The starting design is a 65-residue minibinder that lays its first strand alongside a strand of its target, a HicB-like antitoxin domain-containing protein from Rhodobacterales.

Target sequence: MPLQYPFVATPDGDGFLITCPDLPEVTSDADTLDDAAARAADAIEEAIAGRMASFEDIPRPSAGADMCDPLDPYLSIKVSLFWTLHDRQETRAGLARLLGWHRNSVDRLFMPRHATKLDQFSAAFSALGARLDFEVRPG

Starting binder sequence: MRRYDYLRFFWESSRRGDIIRYEFFLTFYDADDTPRERQKLVIDVEDGDEDAALAAVLRVARERA

This is the structural model for those sequences.
Amino acid sequence: MPLQYPFVATPDGDGFLITCPDLPEVTSDADTLDDAAARAADAIEEAIAGRMASFEDIPRPSAGADMCDPLDPYLSIKVSLFWTLHDRQETRAGLARLLGWHRNSVDRLFMPRHATKLDQFSAAFSALGARLDFEVRPG
Amino acid sequence: MRRYDYLRFFWESSRRGDIIRYEFFLTFYDADDTPRERQKLVIDVEDGDEDAALAAVLRVARERA
């Protein structure tokens, strides 16, 4: 399932105010409703990246009628790893010990702009006793 | 004629020198969530070419649609 969050588009002047019920810091705008899902995704990605960089809680998406466009796949994998770490009540230091990695290599897994390799993701999920599954629906 | 409605996959990887072997495990489903087929896709890539492995999975998805 692609990572998507609900958004709210409220008429505001000649356009729309974009907010996200799960991420109160999200405040954006769109000129038209047709643009709203993409604009929401951009703002939500920025909010999630900021939270991950500070290692703050990232809430799971609520149900909603209007869902943003799918978030960037690499960020989505990092968010999934972030959740898995917390679900297992594990720390970055603990993950480093499980993997036999330097702490800096684990920290990079949670740097939103760092290009993490697929085998590093696989190793990290496996060390936490988890598996990442993807779903693809042809267009 | 559509062969499936969606697929799910996961992967495992291993290293041998500068080569990373990705084993992708694909399951193809009908719209009612009935699994129709399973396929294993093995892709060897050089370190630094990891995007090619995922692209191969996506190509299979498009070709089987």

The backbones of binder L7 and F9 hydrogen-bond to those of target V136 and F134, pairing the two strands. Further along, binder W11 and Y22 lie against the target helix that carries L118 and D119, while binder loop residues D47 and E50 form salt bridges with target K117. Every structure and binding effect described here is a computational prediction, not a measurement. Each round makes one or more swaps in the template, meaning the best design so far.

With Y22→F and A61→V, is the binder predicted to hold onto the target as well as before? Yes, about as well, and the template stays. On the binder's second strand, Y22 touches target L118 and D119 and hydrogen-bonds to the D119 backbone, while A61, in the binder's helix, only grazes target V136 and P138. The swaps remove a hydroxyl and add bulk, but the variant's placement is uncertain and their effects cannot be separated.

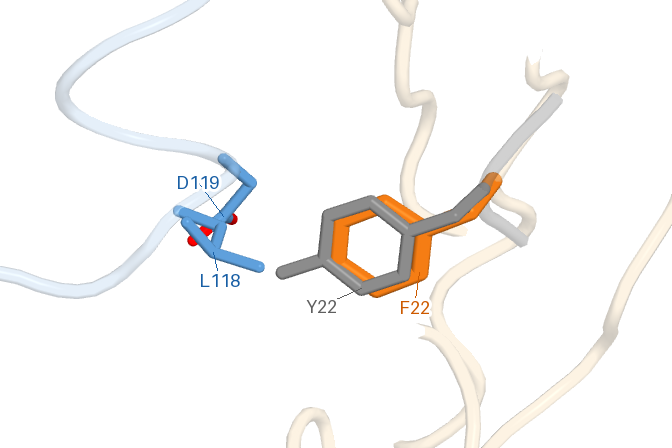
Y22→F beside target L118 and D119, with the old side chain gray, the new one orange and target residues blue. Only one of the repeated predictions is pictured each time, with dashes for its possible hydrogen bonds; only those that persist from model to model count as bonds in the text.

Does the binder bind better with F9→Q? No, it is predicted to bind worse. F9 rests on target F134 and V136 where the strands pair. The variant has no reliable modelled position, but a polar amide is probably a poor substitute for an aromatic ring on this greasy surface.

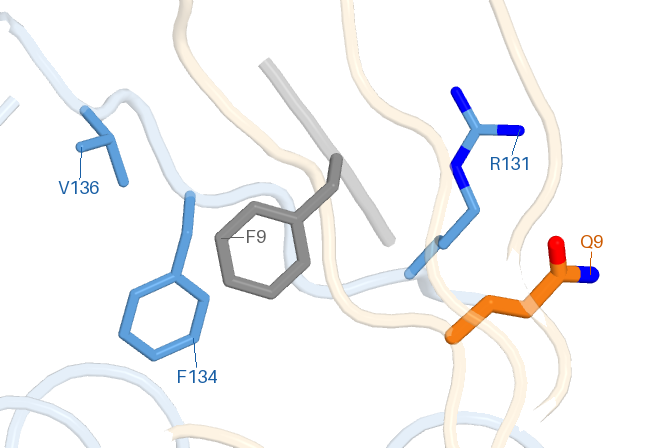
F9→Q, laid onto the template's pose, with target R131, F134 and V136.

Should the R8→W variant be expected to bind worse than the template? Yes, worse. From the first strand, R8 forms salt bridges with target D133 and E135. Where the tryptophan would settle is unclear, but it has no charge to offer these acids, which likely explains the loss.

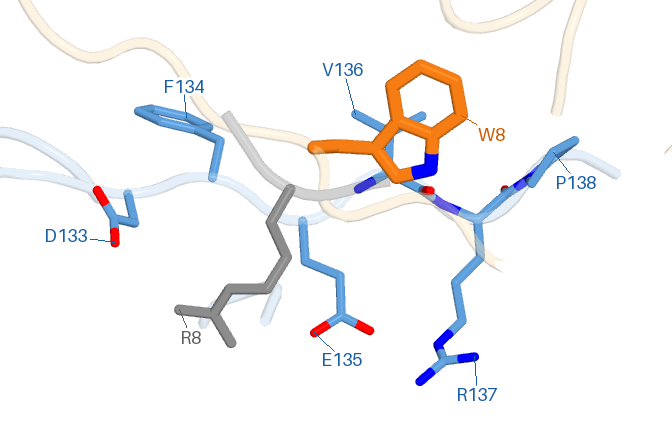
R8→W, overlaid on the template's pose, with target D133 through P138.

Does the S13→Y variant keep the template's predicted grip? No, it holds on less well. S13 is a small first-strand residue sitting against target D119. A tyrosine ring may be too large so near the target helix, though there is no dependable structure to confirm crowding.

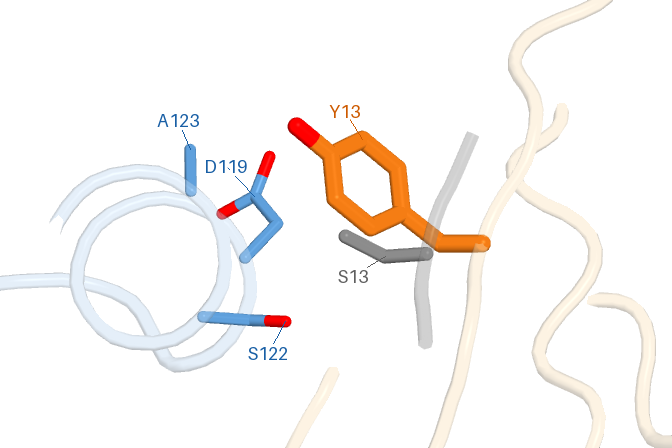
S13→Y with target D119, S122 and A123.

Is computed binding better with F10→S and E50→D together? No, worse, and neither is kept. Binder F10 lies against target R131, and serine would cover far less of that long side chain. Aspartate retains the charge with which E50 pairs with target K117, but shortens its reach. The variant cannot be placed with confidence, and this round alone cannot apportion the blame.

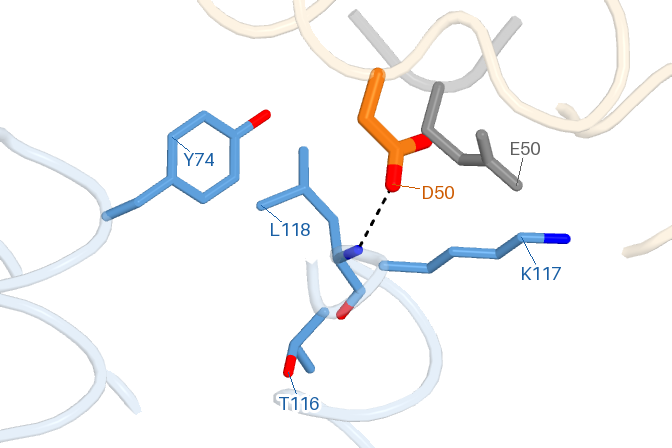
E50→D with target Y74, T116, K117 and L118.

Is L7→A expected to make the binder worse than the template? No, it is predicted to bind far better, and the variant becomes the template. A7 keeps the backbone hydrogen bond to target V136 but gives up leucine's side-chain contact with it. Elsewhere, binder F24 now meets target L118, and target Y74 gains contact with binder L54 and a hydrogen bond from the backbone of binder E50. Binder W11 and A65 lose their packing on target F134 and P138, respectively.

A plausible reading is that leucine props the two proteins in a less favorable arrangement, and trimming it lets the binder settle. Strand pairing uses backbone atoms, so it can survive the loss of side-chain bulk.

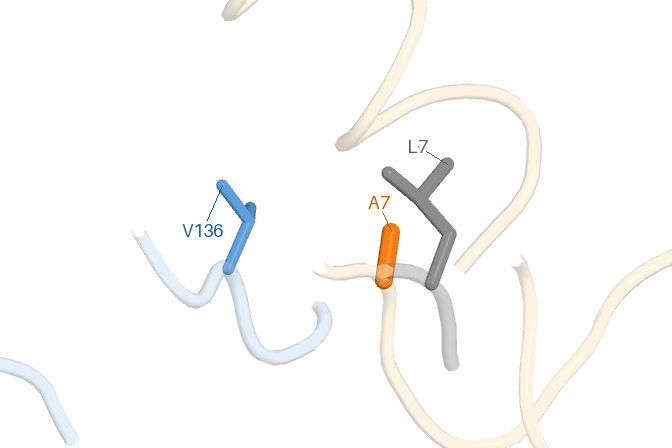
L7→A beside target V136.

Does the L58→V variant still hold on as well as before? No, its predicted hold is far weaker. L58 reaches from the binder's helix to target P73 and F134. Valine is shorter and less suited to a helix, and either property could matter, since no trustworthy arrangement emerges for the variant.

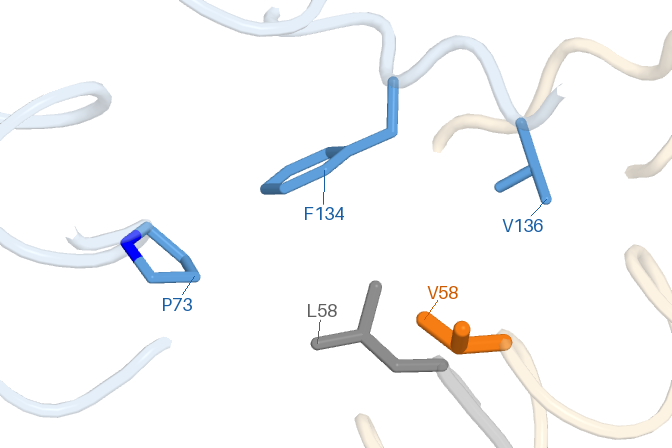
L58→V with target P73, F134 and V136.

Does F9→I improve modelled binding? No, it makes it far worse. In this template F9 still covers target F134 and V136. Isoleucine is hydrophobic too, yet the variant finds no convincing fit. Taken with the glutamine result, this suggests that the site needs the size or flat shape of the ring.

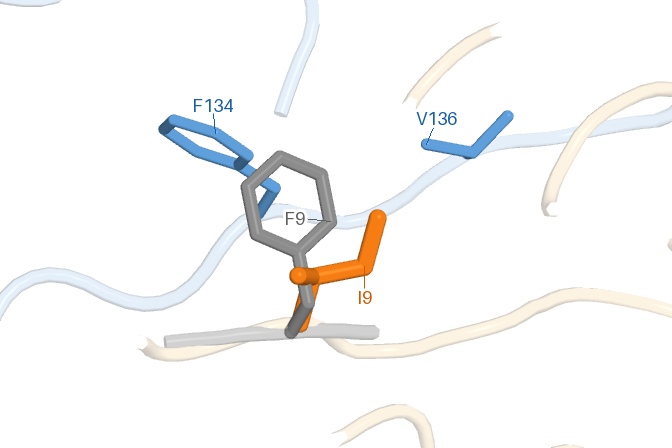
F9→I with target F134 and V136.

Should E50→D on its own be expected to bind worse than the template? No, the prediction is better, and the swap is carried forward. E50 touches target K117 and hydrogen-bonds through its backbone to target Y74. D50 instead lies against K117 and L118 and hydrogen-bonds to the L118 backbone.

That fit at the start of the target helix may outweigh the nearby negative charge of target D119, along with the loss of binder R8's salt bridge to target D133 and binder W11's contact with target L132. F10→S now looks the likelier cause of the earlier paired setback, although the template has changed in between.

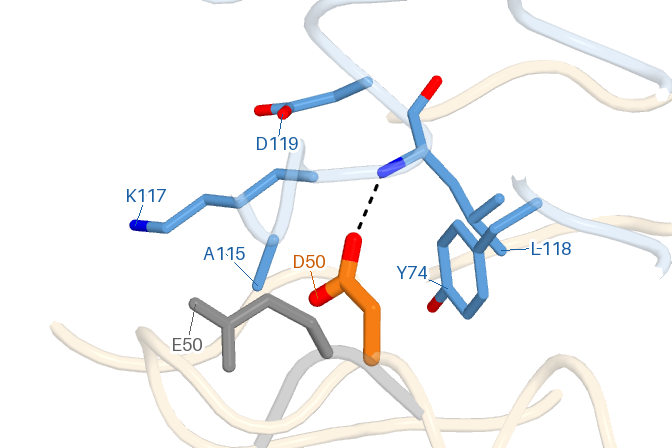
E50→D with target Y74, A115, K117, L118 and D119.

With D50 in place, does an F9→I variant hold on as well as the template? No, it is again predicted to hold far less well. The ring's contacts with target F134 and V136 are the same as before, and the isoleucine variant again lacks a reliable placement. The altered loop apparently cannot make up for the missing ring.

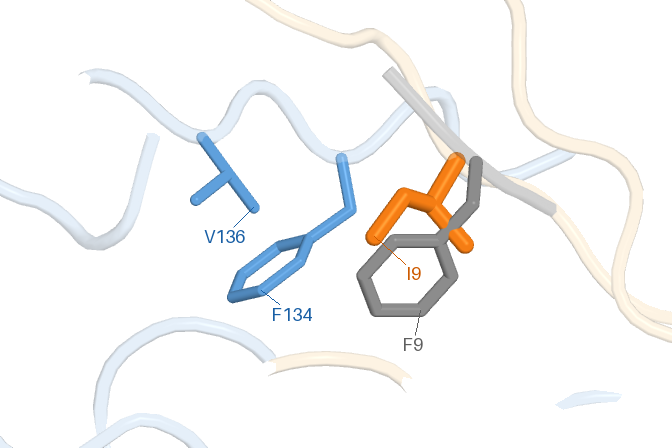
F9→I beside target F134 and V136.

Does the binder bind better with D50→K and D51→K? Yes, it is computed to bind better, and both swaps enter the template. K50 gives up aspartate's contacts with target L118, lies along target A115 and K117, and restores the backbone hydrogen bond to target Y74. Where D51 hydrogen-bonds to Y74, K51 does so through its backbone and also leans on that residue. Binder W11 gains contact with target S122, and binder L54 with target L118.

Removing an acid near target D119 may help, as may the packing surface of lysine's long carbon chain. Neither swap can be credited alone.

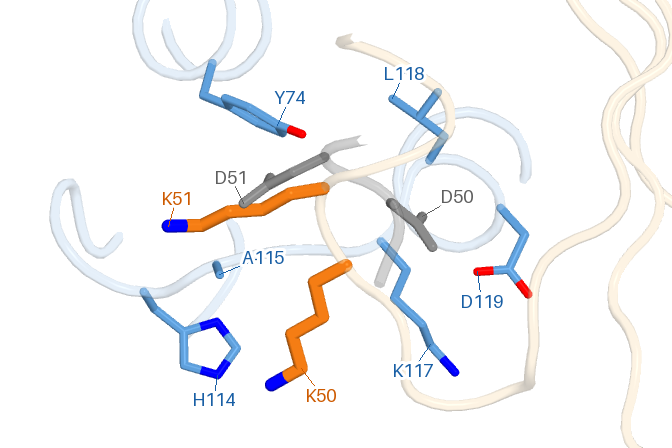
D50→K and D51→K with target Y74, A115, K117, L118 and D119.

Is a variant with W11→H and L54→R expected to bind worse than the template? Yes, far worse. Binder W11 touches target L118 and S122 and hydrogen-bonds to the L118 backbone, while L54, in the binder's helix, touches target Y74 and L118. A smaller, more polar ring and a new charge could each spoil this largely nonpolar cluster, but the variant's structure is too uncertain to say which matters more.

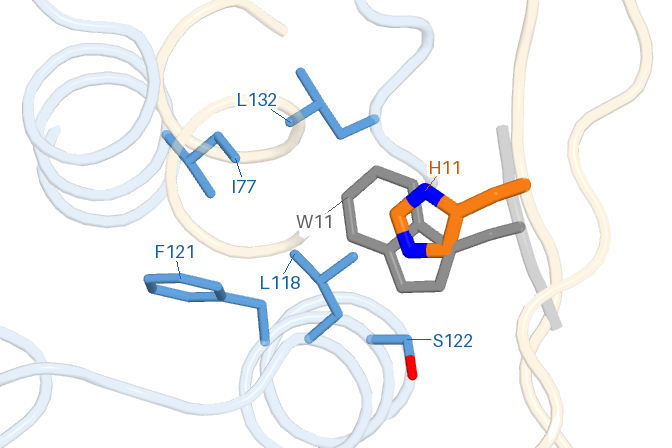
W11→H, laid onto the template's pose, with target I77, L118, F121, S122 and L132.

Does the W11→Y variant hold onto the target as well as before? No, its modelled hold is far weaker. Tyrosine keeps the hydrogen bond to the target L118 backbone and the packing on L118 and S122, adds a hydrogen bond to S122, and reaches target L132 and F134. Meanwhile binder L54 gains target F134, binder L58 loses it, and binder F9 loses target V136. That rearrangement may be costly, but the contacts do not explain so large a drop.

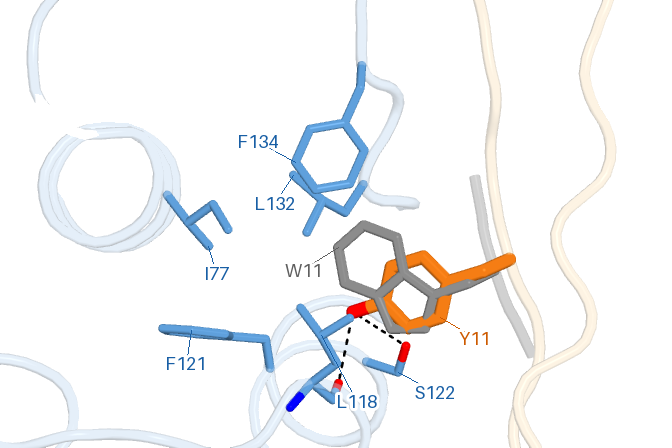
W11→Y with target L118, F121, S122, L132 and F134.

Is predicted binding better with W11→F? No, worse, though by less than with tyrosine. Phenylalanine touches target L118, S122, L132 and F134, brings the same shifts at binder F9, L54 and L58, and cannot hydrogen-bond to the L118 backbone. Since tyrosine keeps that bond and fares worse, tryptophan's advantage probably lies more in the shape of its double ring.

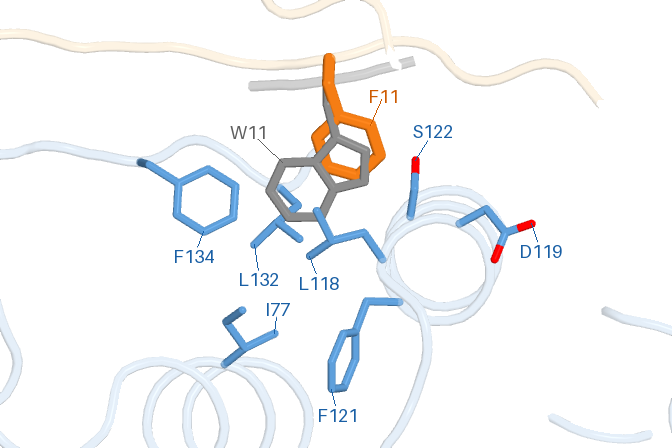
W11→F with target L118, D119, S122, L132 and F134.

Should W11→Q be expected to weaken binding relative to the template? Yes, greatly. Glutamine can donate a hydrogen bond, as W11 does to the target L118 backbone, but has no broad face to lay against L118 and S122. Its placement is unresolved, though the result again suggests that a donor alone is not enough. W11 stays.

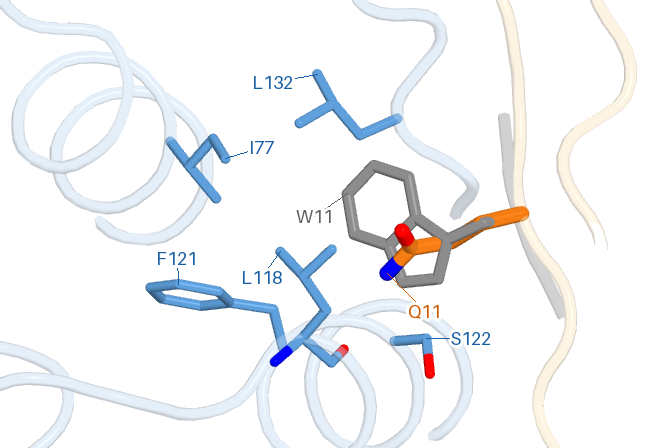
W11→Q, overlaid on the template's pose, with target I77, L118, F121, S122 and L132.

Does the A65→L variant still hold on as well as before? Yes, it is predicted to hold even better, and it becomes the template. At the binder's C-terminus, A65 only brushes target V136 and P138. Leucine settles against V136, R137 and P138, and binder L54 also picks up target P73. The longer side chain probably covers surface that alanine can hardly reach.

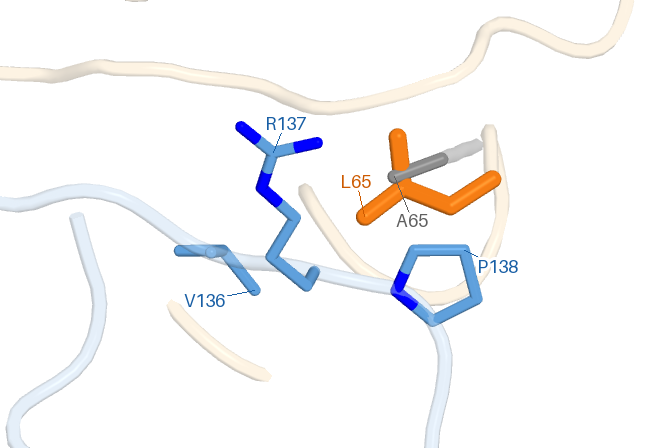
A65→L with target V136, R137 and P138.

Does the binder bind better with Y6→I? No, it is predicted to bind far worse, so Y6 stays. This first-strand tyrosine lies against target E135 and R137, whose long side chains offer a ring something to rest on despite their charged tips. Isoleucine may be unable to span them, though no dependable model of the variant shows this.

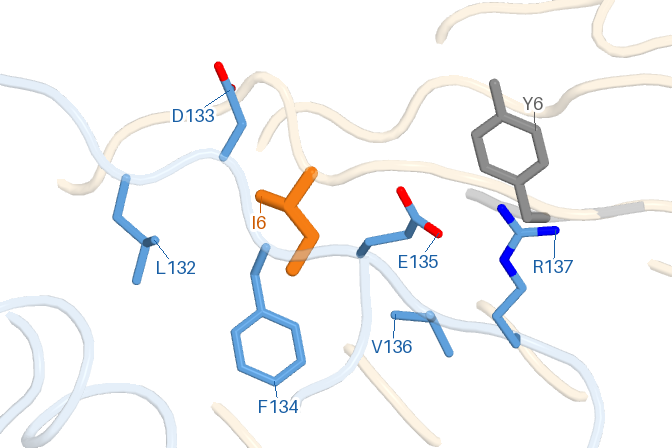
Y6→I, laid onto the template's pose, with target L132 through R137.

The best design of the series carries L7→A, E50→K (by way of aspartate), D51→K and A65→L. It is predicted to bind far better than the start, and its interface is modelled with confidence.

Final binder sequence: MRRYDYARFFWESSRRGDIIRYEFFLTFYDADDTPRERQKLVIDVEDGDKKAALAAVLRVARERL

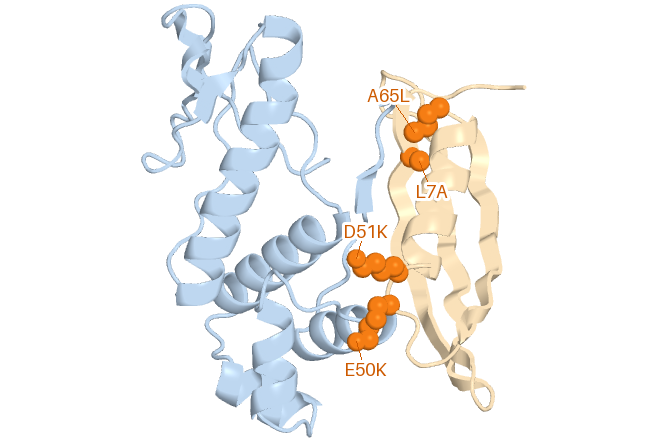
The whole final complex, with the target pale blue, the binder pale orange and the side chains that differ from the start as orange spheres.

Against this target, the predictions favor a binder strand that pairs with target F134 and V136 and has a small side chain at position 7. Around it they favor Y6 across target E135 and R137, a positive R8 beside target E135, the ring of F9 on target F134 and V136, and the double ring of W11 against target L118 and S122. Serine is preferred to tyrosine at binder position 13, and F10 on target R131 is probably worth keeping.

Beyond that strand, they favor leucines at binder positions 54, 58 and 65, covering target P73, Y74, L118 and the stretch from F134 to P138, although L54 is never changed alone. Lysines at binder positions 50 and 51 do well as a pair against target Y74, A115 and K117. They disfavor replacing the rings at positions 6 and 9 with the non-aromatic residues tried, shrinking W11 or L58, and trading R8's charge for bulk.